# Designing an antibody Fv against a bacterial UPF0033 protein

The target is a bacterial UPF0033 domain-containing protein. Its site is largely helical, bordered by a strand and loops, and mixes hydrophobic and charged side chains.

Target sequence: MAHKQLDVRGEICPYPMMKTVQALKRLKADDDGLEVITDHAPALETIPTQAVRLGFAAQIEEIGSPEWRITLTRSR

Starting Fv: VH: QVQLVQSGAEVKKPGASVKVSCKASGYTFTNSLIHWVRQAPGQGLEWMGRILPQFDLIKYAPRLQDRVTMTRDTSTSTVYMELSSLRSEDTAVYYCARDRLLGIKYWGQGTTVTVSS VL: DVVMTQSPLSLPVTLGQPASISCKSSQSLSLFLPMDGLNWFQQRPGQSPRRLIYEASNRSSGVPDRFSGSGSGTDFTLKISRVEAEDVGVYYCMQDLQYPLTFGQGTRLEIK

In silico complex, binder last:
Amino acid sequence: MAHKQLDVRGEICPYPMMKTVQALKRLKADDDGLEVITDHAPALETIPTQAVRLGFAAQIEEIGSPEWRITLTRSR
Amino acid sequence: QVQLVQSGAEVKKPGASVKVSCKASGYTFTNSLIHWVRQAPGQGLEWMGRILPQFDLIKYAPRLQDRVTMTRDTSTSTVYMELSSLRSEDTAVYYCARDRLLGIKYWGQGTTVTVSS
Amino acid sequence: DVVMTQSPLSLPVTLGQPASISCKSSQSLSLFLPMDGLNWFQQRPGQSPRRLIYEASNRSSGVPDRFSGSGSGTDFTLKISRVEAEDVGVYYCMQDLQYPLTFGQGTRLEIK
């Protein structure tokens, strides 16, 4: 599995989105994507919308209350 | 190839509503933002809002938020924009546009909406 | 809202001569990201807009290299090194850094 991991729990706007965009842009060509862990509910809108614009598909899984895993995978 | 095909021209009276469709093909529909942008005759471009169909995540332009509704039907790969309480100044060409892979690039052909009494 | 101001609004140009269009934003477009959220579109008469430039300076695929974008922060420029007849139309800048997305007023390029 070549997803890089990013833990942004404890952070609030704009930092979860901002750090996610920065990490996506730093991915190497052979990285499949990024796995983001957040406890900030507004990130469930801001991260997928920015990731799509960078060519990544999003999957969201609630892993706790209030904790989510957002898996961002390269897609066409 | 990416295509956005919009519904046909509409003529409406003031106070009515209009619903414009935008059918997407040639890409994974749910993984792109779709924007709506309008252009009054002889005037510039005005952003109306966008939707991310996968999660039904919608953002409206503040000046239109009380009158615009965006929806999607994933089974037909179609997004809709409905504008209510039409006024003559809503006469415009309405575009949908796909935002993916470095921003807005692919546009629909436009839908002319004429509001006249 | 971020206000985008274009100049000139009307640009008559002799064929083969350069053209330059200015776009200024009311707020910096590089504030939270390492790239400027500035785009340029061309709209020929009766057609949908066509993207020329994204992220201030990157040419969209299929756009001739006589088009170039430059600038950062609040001041941006679109240049056409040698205007051709097919370049007639209206040019818009747009920022996509923050909602609502906003466009400049447009610059009408005409051959004189």

Binder residues carry H: (heavy chain) or L: (light chain) and are numbered sequentially along each chain. Target residues have no prefix. All structures and outcomes here come from computational prediction, and none is confirmed by experiment.

Initially, CDR-H2 covers E45, P48, T49, V52, A58 and I60. CDR-H3 and CDR-L3 converge on R53, while CDR-L1 meets M18, V21 and K25. Each variant is built on and compared with the incumbent, the best design so far.

## 1. What do H:R100E and L:L101F do?

Result: The pair is predicted to improve binding and is carried forward. H:R100 hydrogen-bonds to S75 and rests against R76, whereas the glutamate has no stable contact. L:F101 grazes R53, where the leucine made no lasting contact. Elsewhere, L:E55 gains a salt bridge to K25, which may outweigh the losses, but neither mutation can be credited alone.

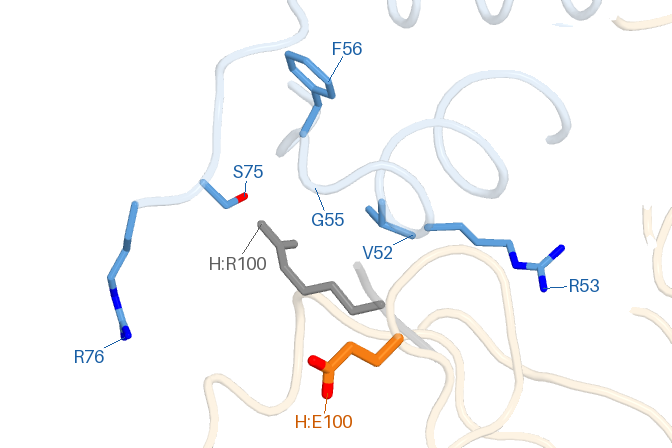
H:R100E, old side chain gray and new orange, with target residues including R53, S75 and R76 in blue. Each close-up shows one of several predicted models, with close polar atoms joined by dashes; the text counts only contacts that most of the models share.

## 2. How do H:N31W and L:F32Q fare?

Result: The variant greatly underperforms in silico and is dropped. H:N31 only brushes V52, and L:F32 lies against M18. The mutant cannot be placed reliably, so crowding by tryptophan and lost hydrophobic contact with M18 are only possibilities.

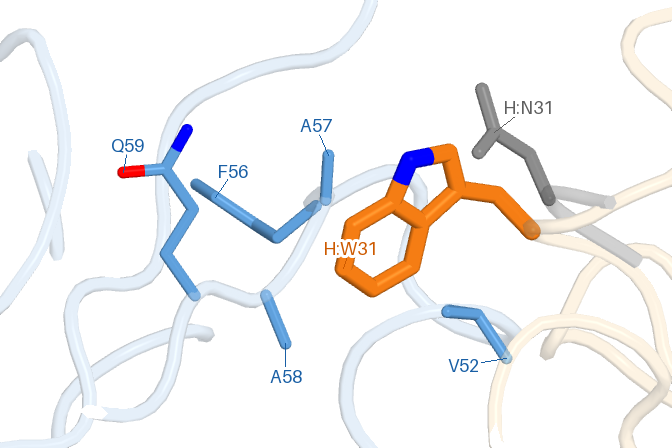
H:N31W overlaid on the incumbent's pose, near V52 and A57.

## 3. What follows from H:L57H?

Result: It is expected to hurt considerably, and the incumbent stays. The leucine sits against E45, while histidine yields no dependable pose. This suggests that an aliphatic side chain fits here better than a polar ring, despite the neighboring charge.

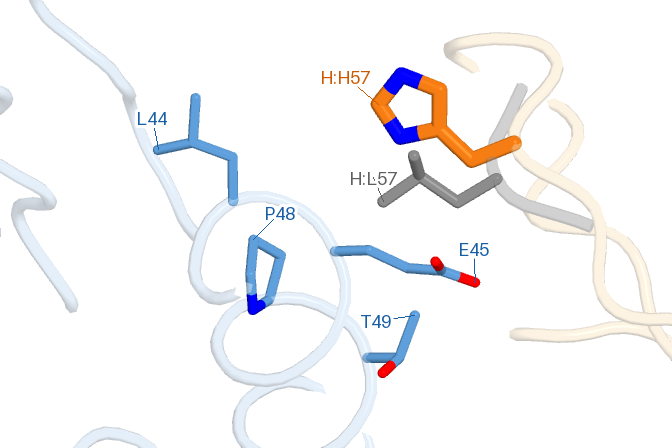
H:L57H overlaid on the incumbent's pose, near E45 and T49.

## 4. What about H:L33R, H:R50S and L:M35Y?

Result: They are predicted to impair binding severely and are discarded. No reliable complex emerges. In the incumbent, H:L33 contacts T49 and R53, H:R50 touches T49 and salt-bridges E45, and L:M35 skims V21 and K25. Placing a positive charge beside R53 and removing the bridge could both be costly.

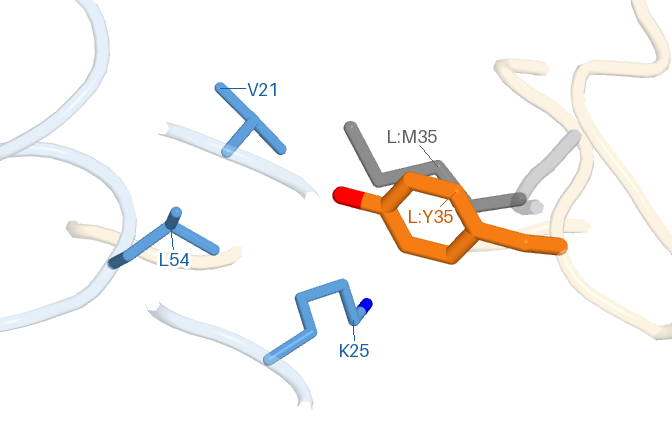
L:M35Y overlaid on the incumbent's pose, near V21, K25 and L54.

## 5. What does H:L101N change?

Result: This variant far outperforms the incumbent in silico and replaces it. The leucine hardly reaches R53, whereas H:N101 forms a backbone-to-backbone hydrogen bond with it. H:L102 loses its equivalent bond, and H:N31 gains contact with A57. Because the new bond uses the main chain, asparagine probably acts through the loop's shape.

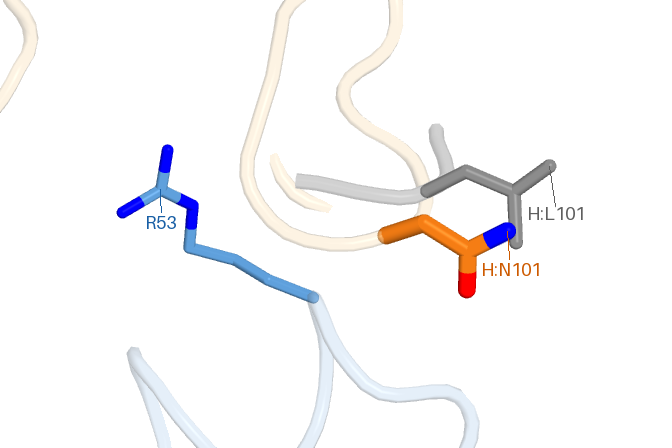
H:L101N beside R53.

## 6. How do H:L52D and L:L33H compare?

Result: The pair is expected to hurt badly and is not kept. H:L52 nestles against P48 and V52, while L:L33 just brushes M18. The variant has no trustworthy pose, but the cost of burying aspartate against a nonpolar patch is a plausible cause.

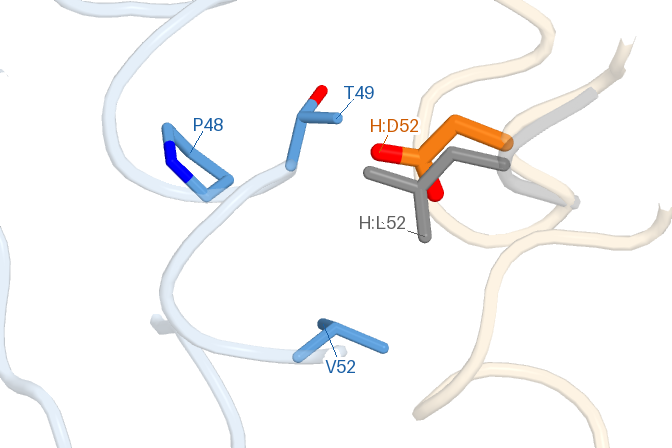
H:L52D overlaid on the incumbent's pose, near P48, T49 and V52.

## 7. What happens with H:F55Y?

Result: It underperforms in silico, so phenylalanine stays. H:F55 lies against P48, A58 and I60. Tyrosine keeps I60 and hydrogen-bonds to the A58 backbone, but gives up the packing with P48 and A58. The added bond apparently does not repay the lost nonpolar fit.

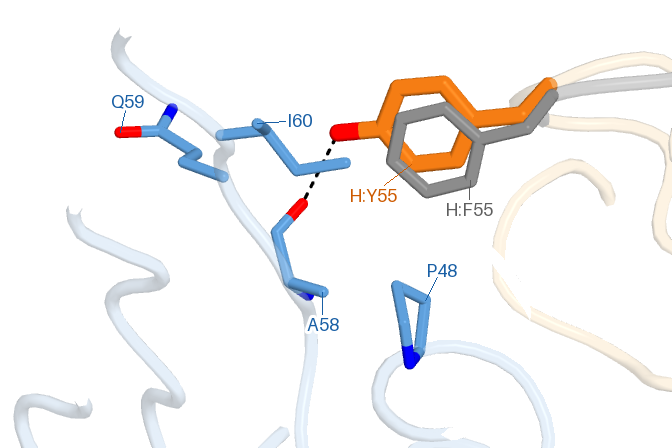
H:F55Y with P48, A58 and I60.

## 8. What comes of H:D99E, H:G103K and L:E55Q?

Result: The trio is predicted to impair binding greatly and is set aside. H:E99 preserves the packing and salt bridge with R53, but H:K103 finds no stable partner where glycine grazed R53. Neutral L:Q55 loses the K25 salt bridge. The H:N101 backbone bond and some CDR-L1 packing also disappear, and new contacts with T49 and R53 seemingly cannot compensate.

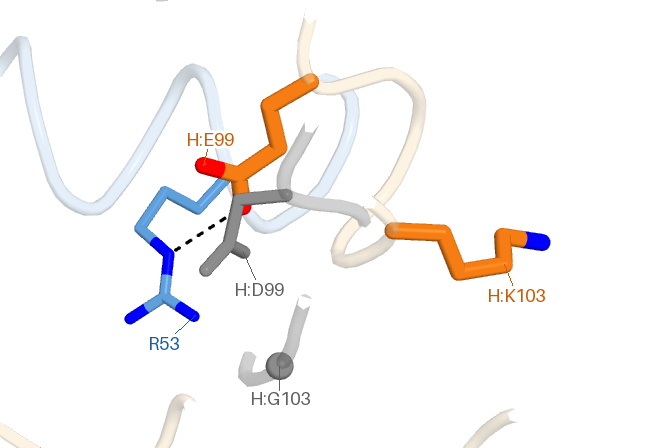
H:D99E and H:G103K beside R53.

## 9. What is the effect of H:E100Y and L:L33M?

Result: They are expected to hurt, and the incumbent stands. Heavy position 100 only skims R53 with either residue, and L:M33 loses the leucine's faint M18 contact. Packing on M17, V21 and A57 is lost elsewhere as contacts with T49, V52 and R53 appear, leaving no clear explanation.

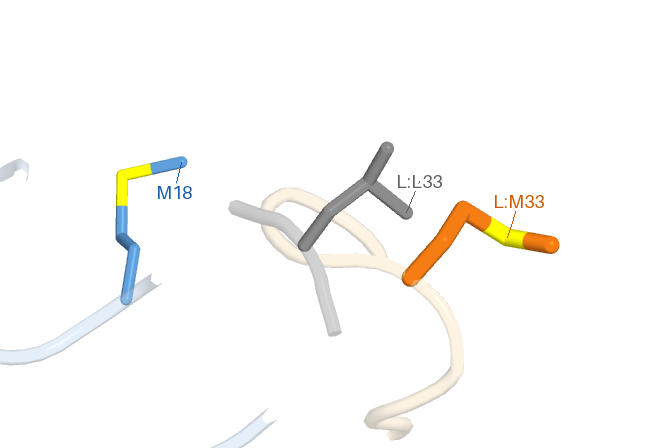
L:L33M beside M18.

## 10. How does H:Q54D fare?

Result: It underperforms in silico by a wide margin and is rejected. Glutamine hydrogen-bonds to the A58 backbone, while aspartate makes no lasting contact, probably because it is shorter and has no side-chain donor. Some CDR-L1 packing on M17 and V21 also goes.

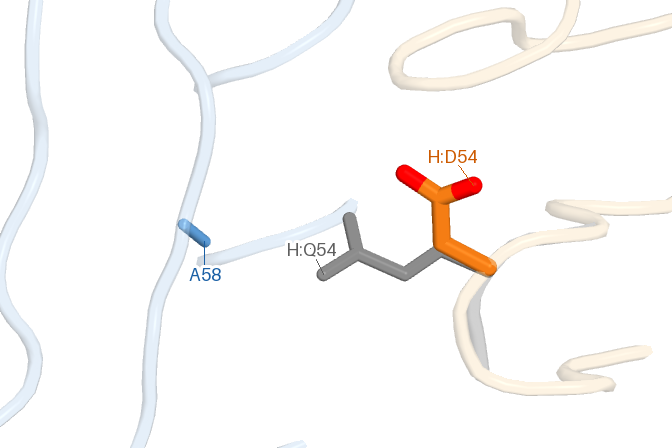
H:Q54D beside A58.

## 11. What do H:L52Q and L:L33Y do?

Result: They are predicted to impair binding sharply, and neither is retained. The leucine against P48 and V52 is again replaced, along with the one grazing M18, and no credible pose results. Even a neutral polar residue may suit that patch poorly, although the tyrosine could also be responsible.

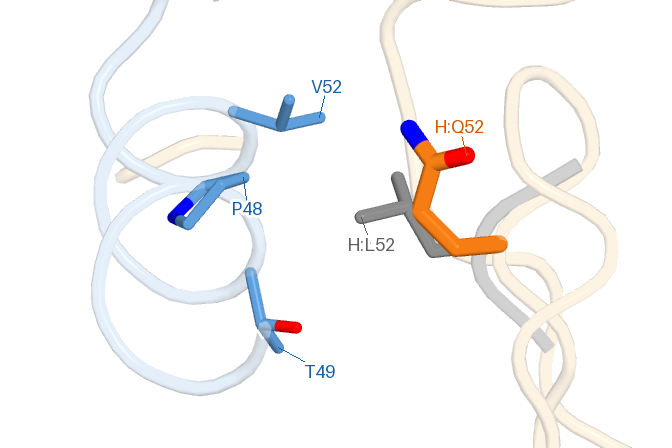
H:L52Q overlaid on the incumbent's pose, near P48, T49 and V52.

## 12. What about H:D56N, H:L57I and L:F32G?

Result: The combination is expected to help and becomes the incumbent. Heavy position 56 has no stable target contact before or after, and H:I57 rests on E45 as leucine did. L:G32 surrenders the phenylalanine's packing on P14 and M18, keeping only a light touch on M18. These contacts do not explain the gain.

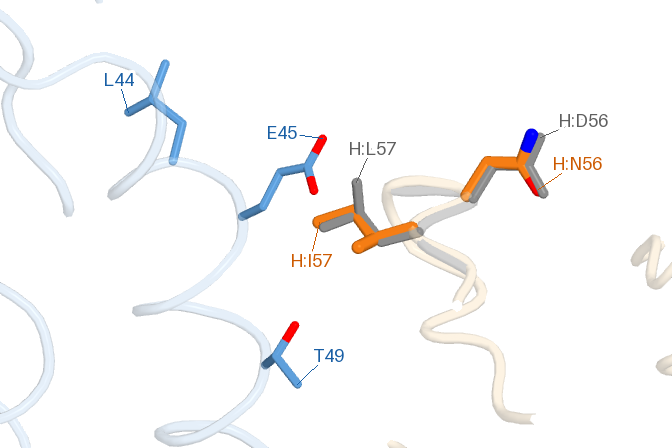
H:L57I and H:D56N with L44, E45 and T49.

## 13. What follows from H:N31F, H:I57Y and L:G32L?

Result: The variant heavily underperforms in silico and is dropped. H:F31 keeps the A57 contact but loses asparagine's hydrogen bond to S75. H:Y57 retains E45 and adds packing and a hydrogen bond with L44, while L:L32 settles against M18. However, the pose shifts and other residues lose contact with T49, M17 and M18, suggesting that the added bulk displaces the binder.

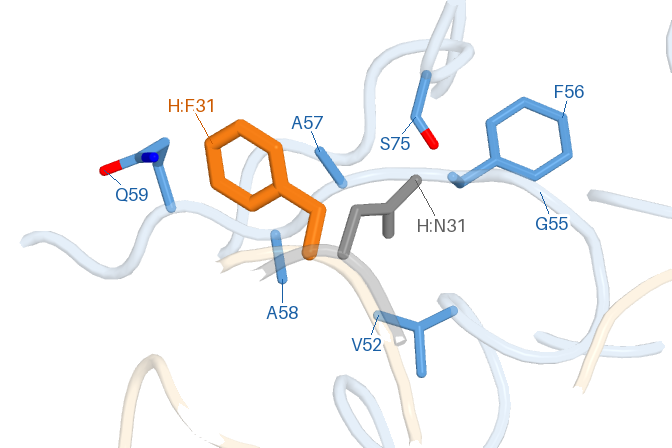
H:N31F with V52, A57 and S75.

## 14. What does H:I57K change?

Result: It is expected to hurt greatly, so isoleucine remains. Lysine could in principle pair with E45, against which isoleucine rests, yet no reliable pose is found. As with histidine, the likely lesson is that aliphatic packing matters more here than a potential polar partner.

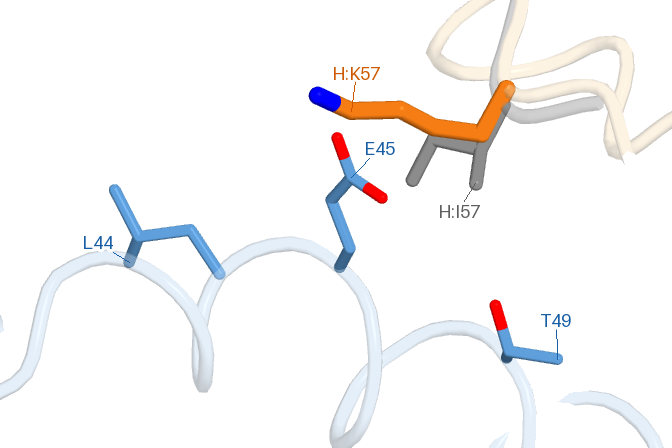
H:I57K overlaid on the incumbent's pose, near L44, E45 and T49.

## 15. How do H:N31S and L:L33F compare?

Result: They are predicted to impair binding substantially and are left behind. H:N31 contacts A57 and hydrogen-bonds to S75, whereas serine merely brushes V52 and S75, perhaps for lack of reach. L:F33 trades faint contacts with P14 and M17 for packing against M18, and L:M35 loses Q50. Either mutation could contribute.

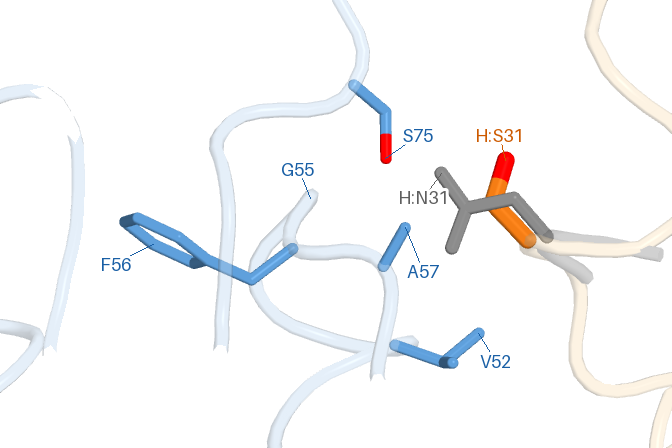
H:N31S with V52, A57 and S75.

## 16. What happens with H:L102Q and L:M35W?

Result: The pair falls well short, underperforming in silico, and is discarded. H:Q102 keeps L54 but exchanges packing on R53 for a backbone hydrogen bond. L:W35 keeps V21 and reaches K25, abandoning M17 and Q50. L:D96 engages R53 more closely, while contacts with T49 and Q22 are lost elsewhere. The rigid indole may follow this surface less well than flexible methionine.

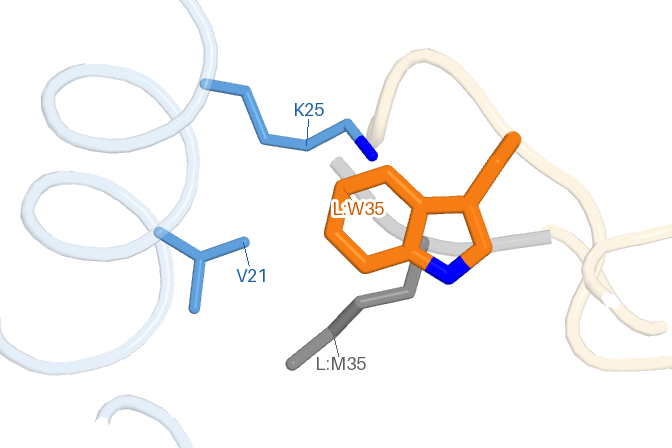
L:M35W near V21 and K25, with the incumbent overlaid on the variant's pose.

## 17. What comes of H:S32T, H:E100D and H:L102I?

Result: They are expected to hurt severely, and the incumbent holds. H:S32 and H:E100 only graze V52 and R53 respectively, while H:L102 lies against R53 and L54. Although each mutation is conservative, the variant has no dependable pose. Branching near the backbone might disturb the loops, but the cause is unresolved.

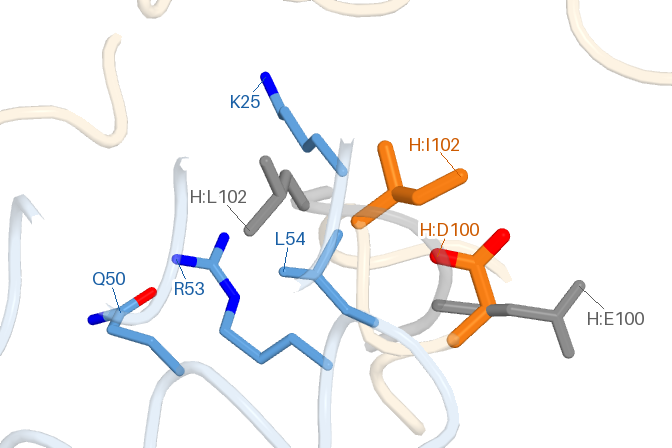
H:L102I and H:E100D overlaid on the incumbent's pose, near R53 and L54.

## 18. What is the effect of H:D99E alone?

Result: It is predicted to impair binding strongly, so aspartate stays. Both acids pack against R53 and salt-bridge it. With glutamate, however, H:R50 lies close to the like-charged R53, the backbone bond moves from H:N101 to H:L102, and some T49 and M18 packing is lost. One extra methylene seems enough to upset the surrounding geometry.

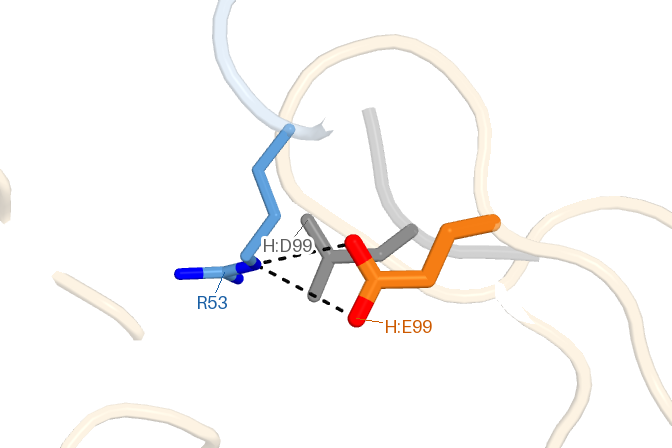
H:D99E beside R53.

## Which design comes out best?

Variant 12 is the best, far outperforming the start in silico with a confidently predicted interface. It carries H:D56N, H:L57I, H:R100E, H:L101N, L:F32G and L:L101F.

Final Fv: VH: QVQLVQSGAEVKKPGASVKVSCKASGYTFTNSLIHWVRQAPGQGLEWMGRILPQFNIIKYAPRLQDRVTMTRDTSTSTVYMELSSLRSEDTAVYYCARDENLGIKYWGQGTTVTVSS VL: DVVMTQSPLSLPVTLGQPASISCKSSQSLSLGLPMDGLNWFQQRPGQSPRRLIYEASNRSSGVPDRFSGSGSGTDFTLKISRVEAEDVGVYYCMQDLQYPFTFGQGTRLEIK

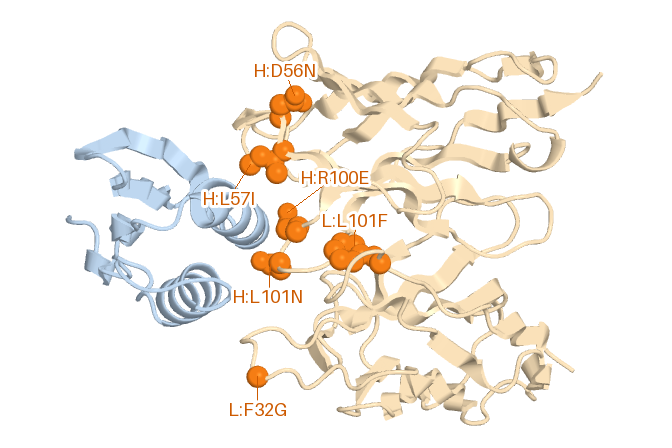
The final complex, with the target pale blue, the binder pale orange and side chains that differ from the start as orange spheres.

## What does this target want from a binder?

The predictions favor a precise arrangement around R53: salt bridges from the short acids H:D99 and L:D96, a backbone bond from H:N101, and leucine packing from H:L33 and H:L102. Of the retained mutations, only H:L101N has a predicted benefit shown in isolation.

In CDR-H2, they favor nonpolar H:L52 and H:F55 over P48, V52 and I60, a glutamine at H:Q54 that reaches the A58 backbone, and an aliphatic residue such as H:I57 against E45. Nearby, H:N31 supplies an amide for S75. On the light chain, L:P34 and L:M35 cover M17, M18 and V21, while acidic L:E55 pairs with K25.

The predictions disfavor lengthening H:D99, replacing H:Q54 with aspartate, adding a hydroxyl to H:F55, and putting histidine or lysine at heavy position 57. Polar replacements for H:L52 and aromatic ones for H:N31 or L:M35 also look unfavorable, though that evidence comes only from combined mutations. A new local contact is best judged by what it costs the rest of the interface.